The target is TsaE, a tRNA threonylcarbamoyladenosine biosynthesis protein from Candidatus Spechtbacteria.

Target sequence: MRYISLSVGETKKFAAELVKKNYPSKKGALVFGLVGELGAGKTHFAQGAAVALGIKRNITSPTFVLMKKYGISSGELKMMYHIDCYRLDSVRDILDLGWSKIILDRRNVVFVEWAEKIKSILPRDTILIFIKDLGGEKREITID

Starting nanobody, numbered sequentially along the chain: EVQLVESGGGLVQAGGSLRLSCVASGIISDDMILAWYRQPPGNERDWVATIFQDYIDYADSVKGRFTVSRDNAKNTLYLQMNSLEPEDTATYYCWDLHDRIWGQGTLVTVSS

Backbone model:
Amino acid sequence: MRYISLSVGETKKFAAELVKKNYPSKKGALVFGLVGELGAGKTHFAQGAAVALGIKRNITSPTFVLMKKYGISSGELKMMYHIDCYRLDSVRDILDLGWSKIILDRRNVVFVEWAEKIKSILPRDTILIFIKDLGGEKREITID
Amino acid sequence: EVQLVESGGGLVQAGGSLRLSCVASGIISDDMILAWYRQPPGNERDWVATIFQDYIDYADSVKGRFTVSRDNAKNTLYLQMNSLEPEDTATYYCWDLHDRIWGQGTLVTVSS
Repeated sequence: MRYISLSVGETKKFAAELVKKNYPSKKGALVFGLVGELGAGKTHFAQGAAVALGIKRNITSPTFVLMKKYGISSGELKMMYHIDCYRLDSVRDILDLGWSKIILDRRNVVFVEWAEKIKSILPRDTILIFIKDLGGEKREITID
Repeated sequence: EVQLVESGGGLVQAGGSLRLSCVASGIISDDMILAWYRQPPGNERDWVATIFQDYIDYADSVKGRFTVSRDNAKNTLYLQMNSLEPEDTATYYCWDLHDRIWGQGTLVTVSS
């Protein structure tokens, strides 16, 4: 699937719709992998998804802390996990966060920025989202 | 598709030991992320241990008593359980993270 977003607002709206379309997951946590160059809009995508989940707190990139988690107070979901692998040296750091427990729980939704860095530990049913900068606020969003 | 079959469960006295096996129908390799979970009667499944390459981690409740290992030549994941306690009573499952596949489980009952 290929989508052209003309603005940050459209990128966030697309993310919101994608989360709603894929929830609930049947096998465990719903996992999105975000792939794109620095500044491509991966964090904006995660922000749009968070709004759709009813998260009221500001979503900021966890680049320096690896992971941030946000409680979900509506529906059957429990937590949104936002992981940024930009500075990651080893997948062991993700495993040490309790990755298998996070992935098992159907009440979790997980967003991984720079997901290609942890390909070896991603579930096979991870939804990979490729975001390409087309200039200005325009983005090409491809879903595998 | 990998299929997982657990075995080795049974009735054991407190303080005793059991070794569980999980045999895969496909090839087990160091690149797989495999885990043991357990479901006590009337409760949700609890994480026990994870193995990936040389990375191994355990739940606090089983550290020092349980050991996970892998024999790739036999396509088998093991869980050695020592110093068993009644609260270890559960159905034990192996799990493959990549395909999110469970085995059918093997029951362990620890009597006091």

Every structure and binding outcome here is computed, and none is measured.

## Position 55

Is predicted binding increased, decreased or unchanged by the binder substitution Y55N?

Greatly decreased. In CDR2, Y55 rests against target R92 and L95 and hydrogen-bonds to target D96 and the L95 backbone. Asparagine is probably too short to replace the ring, though the variant yields no reliable complex to inspect. The starting nanobody remains the working design.

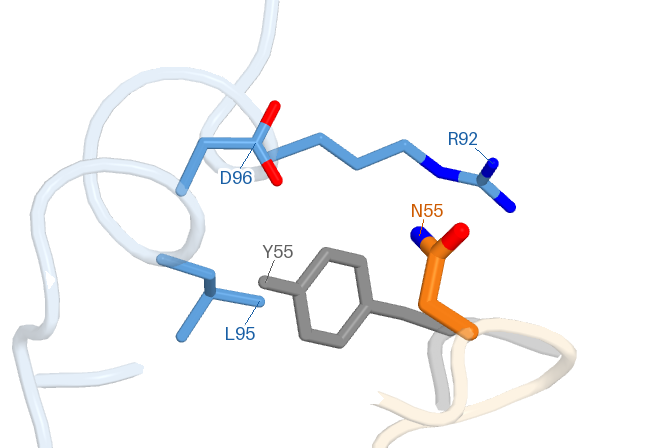
Y55N overlaid on the earlier pose, with the old side chain gray, the new one orange and target R92, L95 and D96 blue. These views use one predicted model apiece and draw its polar contacts as dashes; the text goes by what most predictions agree on, which may be fewer bonds.

## Position 33

What does I33L do to the binder's predicted affinity?

It raises it. This CDR1 residue touches target I121 both before and after, while binder F52 gains contact with target S120. Moving the side chain's branch point may let the neighboring surfaces fit more closely. I33L joins the working design.

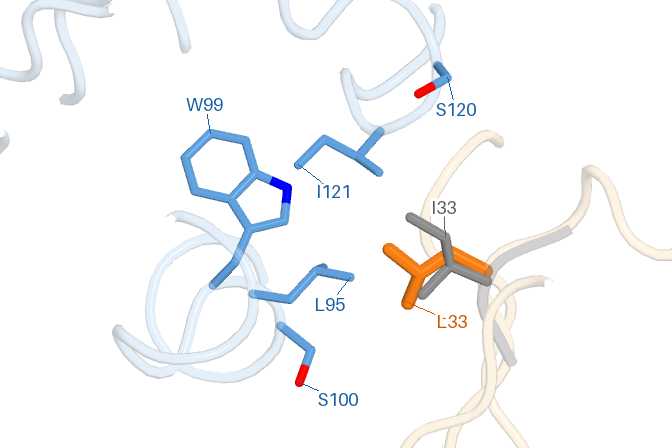
I33L beside target L95, S120 and I121.

## Position 52

Does modelled binding rise after F52Y?

No, it stays about flat. In CDR2, F52 lies against target L95, S120 and I121. Tyrosine keeps both hydrophobic contacts and hydrogen-bonds to S120, a bond that may only repay the cost of taking its hydroxyl out of water. F52 stays.

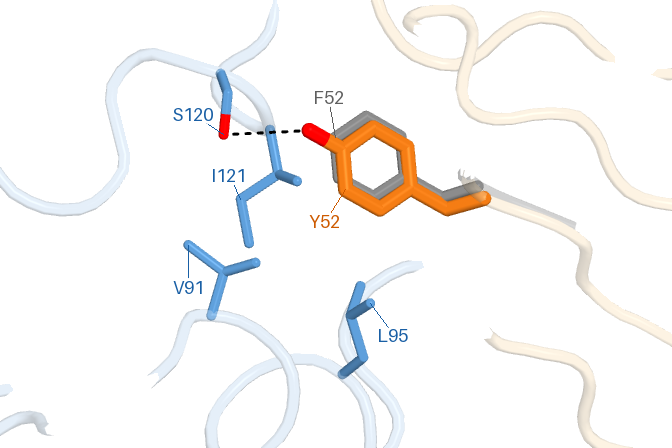
F52Y with target V91, L95, S120 and I121.

## Positions 54, 55 and 98

Is D54Y+Y55F+H98F predicted to be a poorer binder than the working design?

Yes, far poorer, and it is dropped. The substitutions remove the groups behind binder D54's salt bridge to target R92, Y55's hydrogen bond to target D96 and H98's to the target S120 backbone. The variant cannot be placed with confidence, and no single substitution can be blamed.

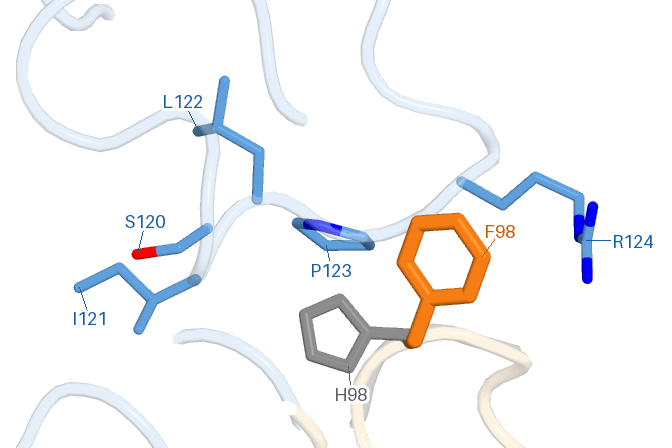
H98F beside target S120 through R124.

## Position 100

What is R100P expected to do to binding?

Likely diminish it. In CDR3, R100 touches target K27, G28 and P123, hydrogen-bonds to the backbones of A29 and I103, and pairs with D125. Proline, with no charge or hydrogen-bond donor, keeps only the K27 contact. Binder D99 also loses its salt bridge to target R124. R100 is retained.

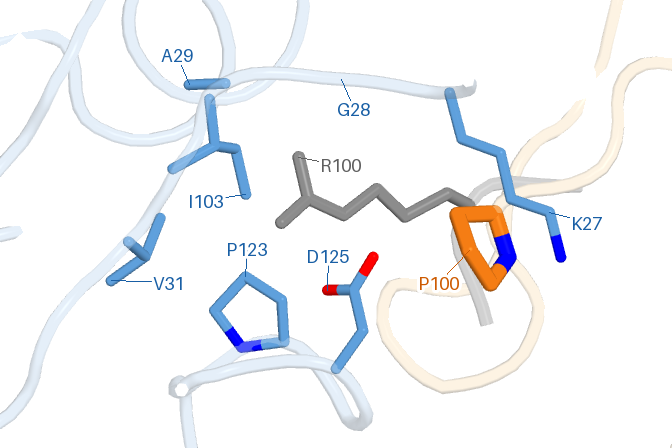
R100P among target K27, A29, I103, P123 and D125.

## Position 95

Is predicted binding tighter, looser or the same with W95F?

About the same. In CDR3, W95 meets target S100, I103 and L104, whereas phenylalanine makes no consistent contact. Binder H98 gains target I121 and binder L97 loses target P123. The large indole appears dispensable, but the working design is unchanged.

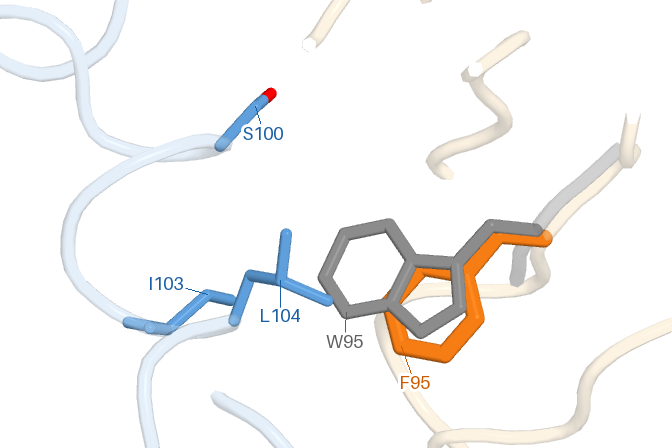
W95F near target S100, I103 and L104.

## Positions 52, 54 and 97

Does F52V+D54E+L97V leave computed binding increased, decreased or unchanged?

Sharply decreased. Binder V52 scarcely reaches target L95 and I121, E54 fails to keep the salt bridge to target R92, and V97 holds target I103 but loses S100 and P123. Hydrogen bonds from binder Y37 and T50 to target S100 also vanish. The losses probably add up, and the variant is discarded.

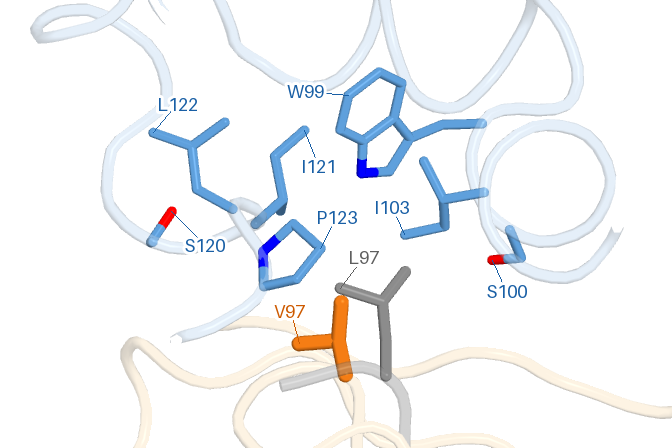
L97V with target S100, I103 and P123.

## Positions 95, 98 and 99

What does W95I+H98R+D99G do to predicted affinity?

It raises it. Where binder H98 bonded to the target S120 backbone, the longer R98 bonds to the backbones of K119 and L122 and lies along S120, I121, L122 and R124. It keeps the main-chain bond to R124 despite their like charges.

Binder I95 retains only target L104. G99 gives up the salt bridge to target R124, but binder D96 forms one instead. Arginine's reach is a plausible source of the gain, although its effect is not isolated. All three substitutions enter the working design.

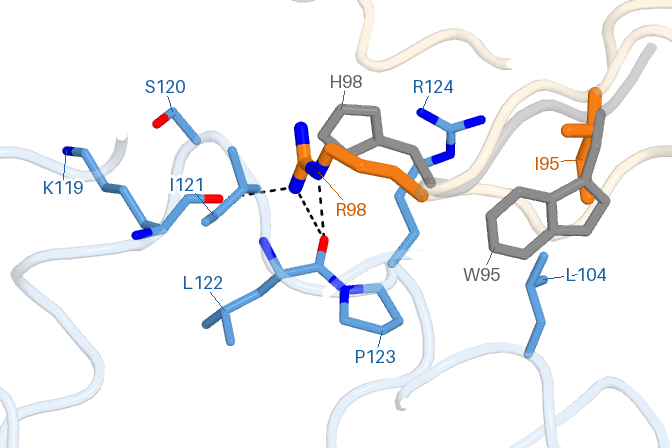
H98R and W95I with target L104 and K119 through R124.

## Position 97

Does predicted binding rise after L97V alone?

Yes, it rises. Binder L97 now touches target S100 and L104, and valine keeps both while adding I103. The compact side chain seems to suit this helix in the remodelled CDR3. Its earlier appearance in a much poorer variant came with different neighbors and two CDR2 substitutions. L97V is carried forward.

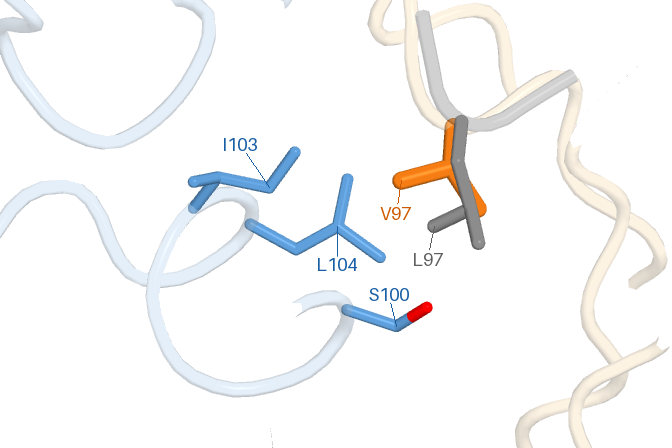
L97V against target S100, I103 and L104.

## Positions 50, 55 and 98

Is T50H+Y55F+R98V a poorer binder than the working design in the predictions?

Yes, a poorer one. Binder H50 preserves the hydrogen bond to target S100 and adds contact with L95, but F55 cannot bond to target D96, and V98 loses the bonds to the target K119 and L122 backbones. Binder D54's salt bridge goes too. Added packing apparently fails to cover these polar losses, and none of the substitutions is kept.

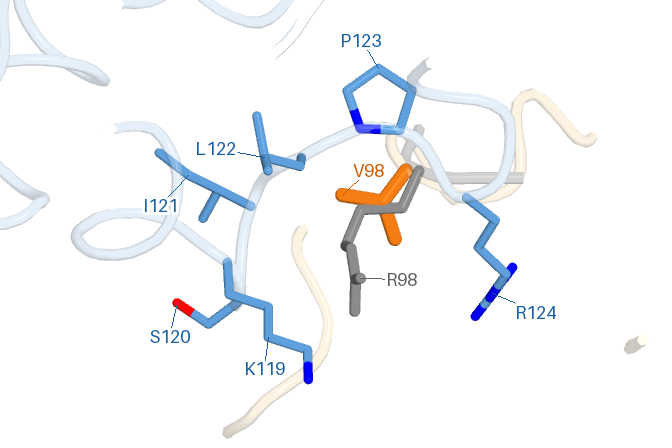
R98V alongside target K119 through R124.

## Position 97 again

What is V97K likely to do to modelled binding?

Diminish it severely. Binder V97 nestles against target S100, I103 and L104, so lysine would bring a long, charged chain into a largely hydrophobic spot. That explanation is an inference, as no dependable pose emerges. V97 stays.

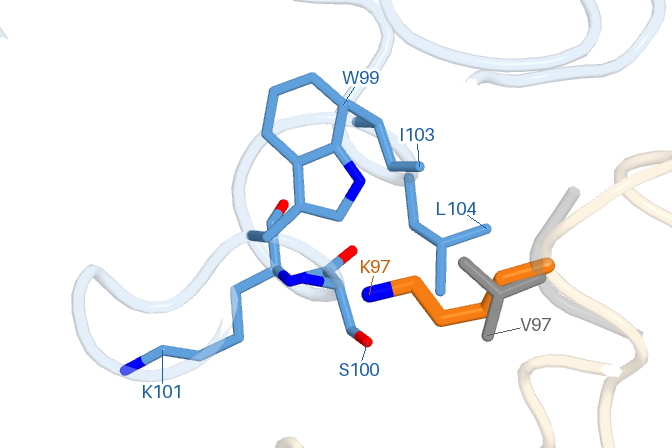
V97K overlaid on the earlier pose, near target S100, I103 and L104.

## Position 52 again

Does F52H give tighter, looser or the same predicted binding?

Much the same. Histidine touches target L95 and I121 just as phenylalanine does, suggesting that a more polar ring can cover this patch too. The working design keeps F52.

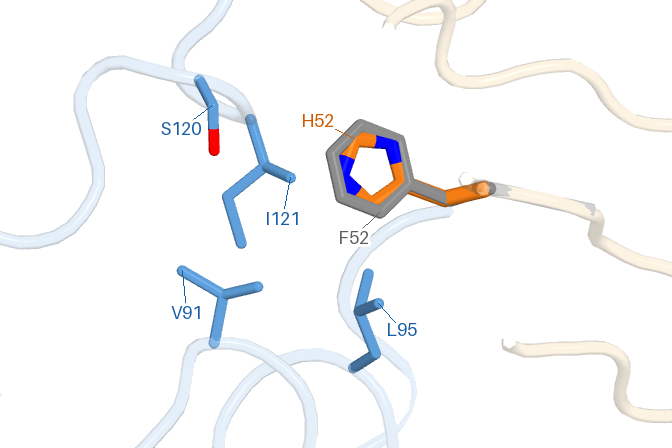
F52H with target V91, L95, S120 and I121.

## Position 99

Is computed binding increased, decreased or unchanged by G99A?

Essentially unchanged. Binder G99 only grazes target R124, and alanine's methyl group makes fuller contact, while binder L33 loses touch with target I121. The exchange brings no clear benefit, so G99 remains.

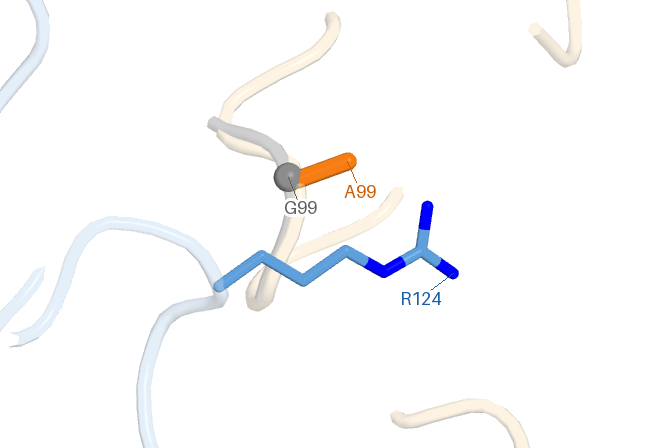
G99A next to target R124.

## Positions 52, 95 and 98

What does F52Y+I95W+R98H do to expected affinity?

It lowers it greatly. Binder Y52 adds a hydrogen bond to target S120, but W95 only brushes the target, and H98 bonds to the S120 backbone in place of K119 and L122. Binder V97 loses target S100 and L104. Tryptophan and histidine both served in the starting design, so their fit may depend on the rest of CDR3. The variant is set aside.

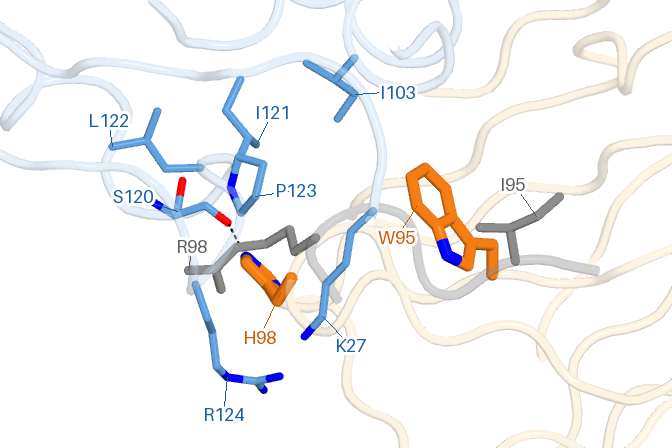
R98H and I95W with target K27, I103 and S120 through R124.

## Tyrosine at 52

Does predicted binding rise when F52Y alone is made in the current working design?

No, it stays level. Tyrosine again keeps target L95 and I121 and bonds to S120. This points to the CDR3 reversions, or their combination with it, as the likely problem in the preceding variant. F52 is retained.

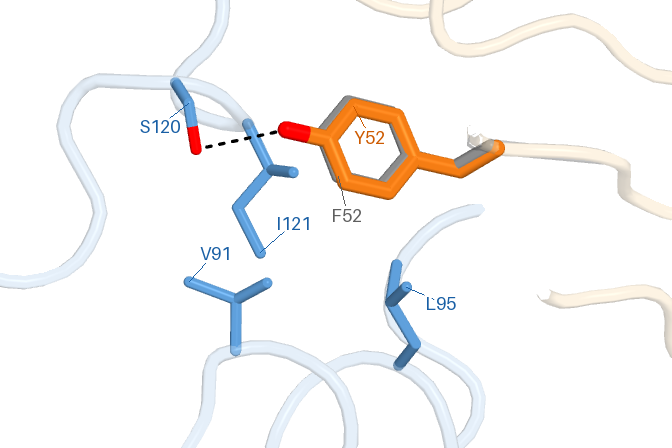
F52Y beside target V91, L95, S120 and I121.

## Position 99 again

Is the G99E variant predicted to bind more poorly than the working design?

No, about equally well. Glutamate forms a salt bridge with target R124, which glycine hardly touches, but binder D96 loses its own bridge to that arginine. One acidic partner seems simply to replace another, and G99 stays.

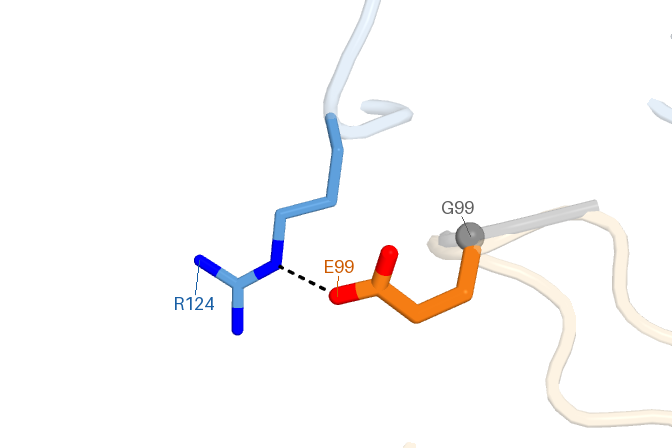
G99E next to target R124.

## Positions 96, 97 and 98

What is D96P+V97P+R98L expected to do to binding?

Likely diminish it greatly. The binder gives up the acid that pairs with target R124, the valine against the target helix and the arginine that bonds to the target backbone. Consecutive prolines may also distort CDR3, but without a credible pose the causes cannot be separated. The variant is rejected.

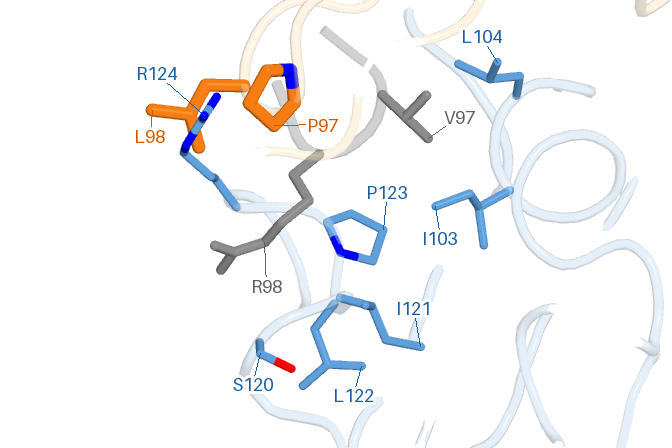
R98L and V97P overlaid on the earlier pose, with target I103, L104 and S120 through R124.

## Positions 33, 55 and 96

Is modelled binding tighter, looser or the same with L33E+Y55E+D96M?

Much looser. Binder E33 puts a charge where leucine met hydrophobic target I121, and makes little contact. E55 pairs with target R92 but loses target L95 and D96, while binder D54 loses its bridge to R92. M96 cannot keep the bridge to target R124. Any of these may contribute, and the working design stands.

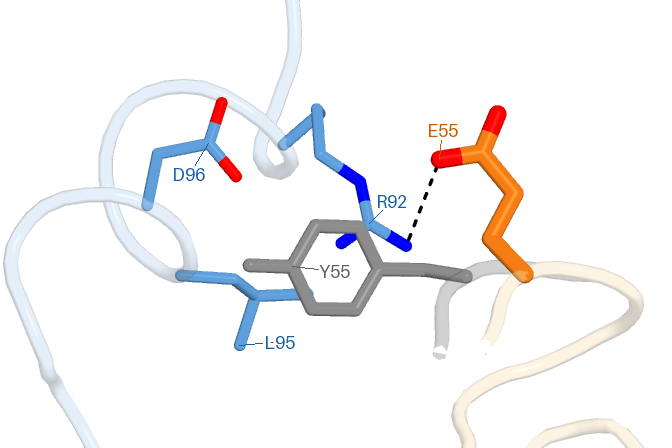
Y55E with target R92, L95 and D96.

## The resulting design

Which design comes out best?

The one carrying I33L+W95I+L97V+H98R+D99G, which is predicted to bind far better than the starting nanobody and has a confidently modelled interface.

Its sequence: EVQLVESGGGLVQAGGSLRLSCVASGIISDDMLLAWYRQPPGNERDWVATIFQDYIDYADSVKGRFTVSRDNAKNTLYLQMNSLEPEDTATYYCIDVRGRIWGQGTLVTVSS

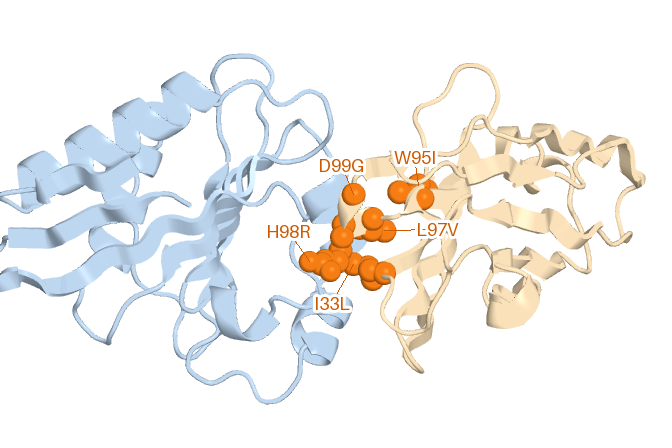
The final complex, with the target pale blue, the binder pale orange and the side chains that differ from the start as orange spheres.

What does this target want from a binder?

In CDR3, the predictions favor compact hydrophobic residues, I95 and V97, against the target helix around L104, together with arginines that reach the target backbone. Binder R98 follows target K119 through R124, while R100 bonds to target A29 and I103 and pairs with D125. One acidic partner for target R124, binder D96, appears sufficient, and position 99 accepts glycine, alanine or glutamate.

Elsewhere they favor leucine at 33 against target I121, a ring at 52 over target L95 and I121, and tyrosine at 55 for both packing and a hydrogen bond to target D96. Binder T50 and D54 add polar links to target S100 and R92, and framework Y37, E44 and W47 meet target L104, R107 and K101, respectively.

The predictions disfavor asparagine at 55, lysine at 97 and proline at 100, as well as combinations that strip several polar contacts or put charges in place of hydrophobic packing.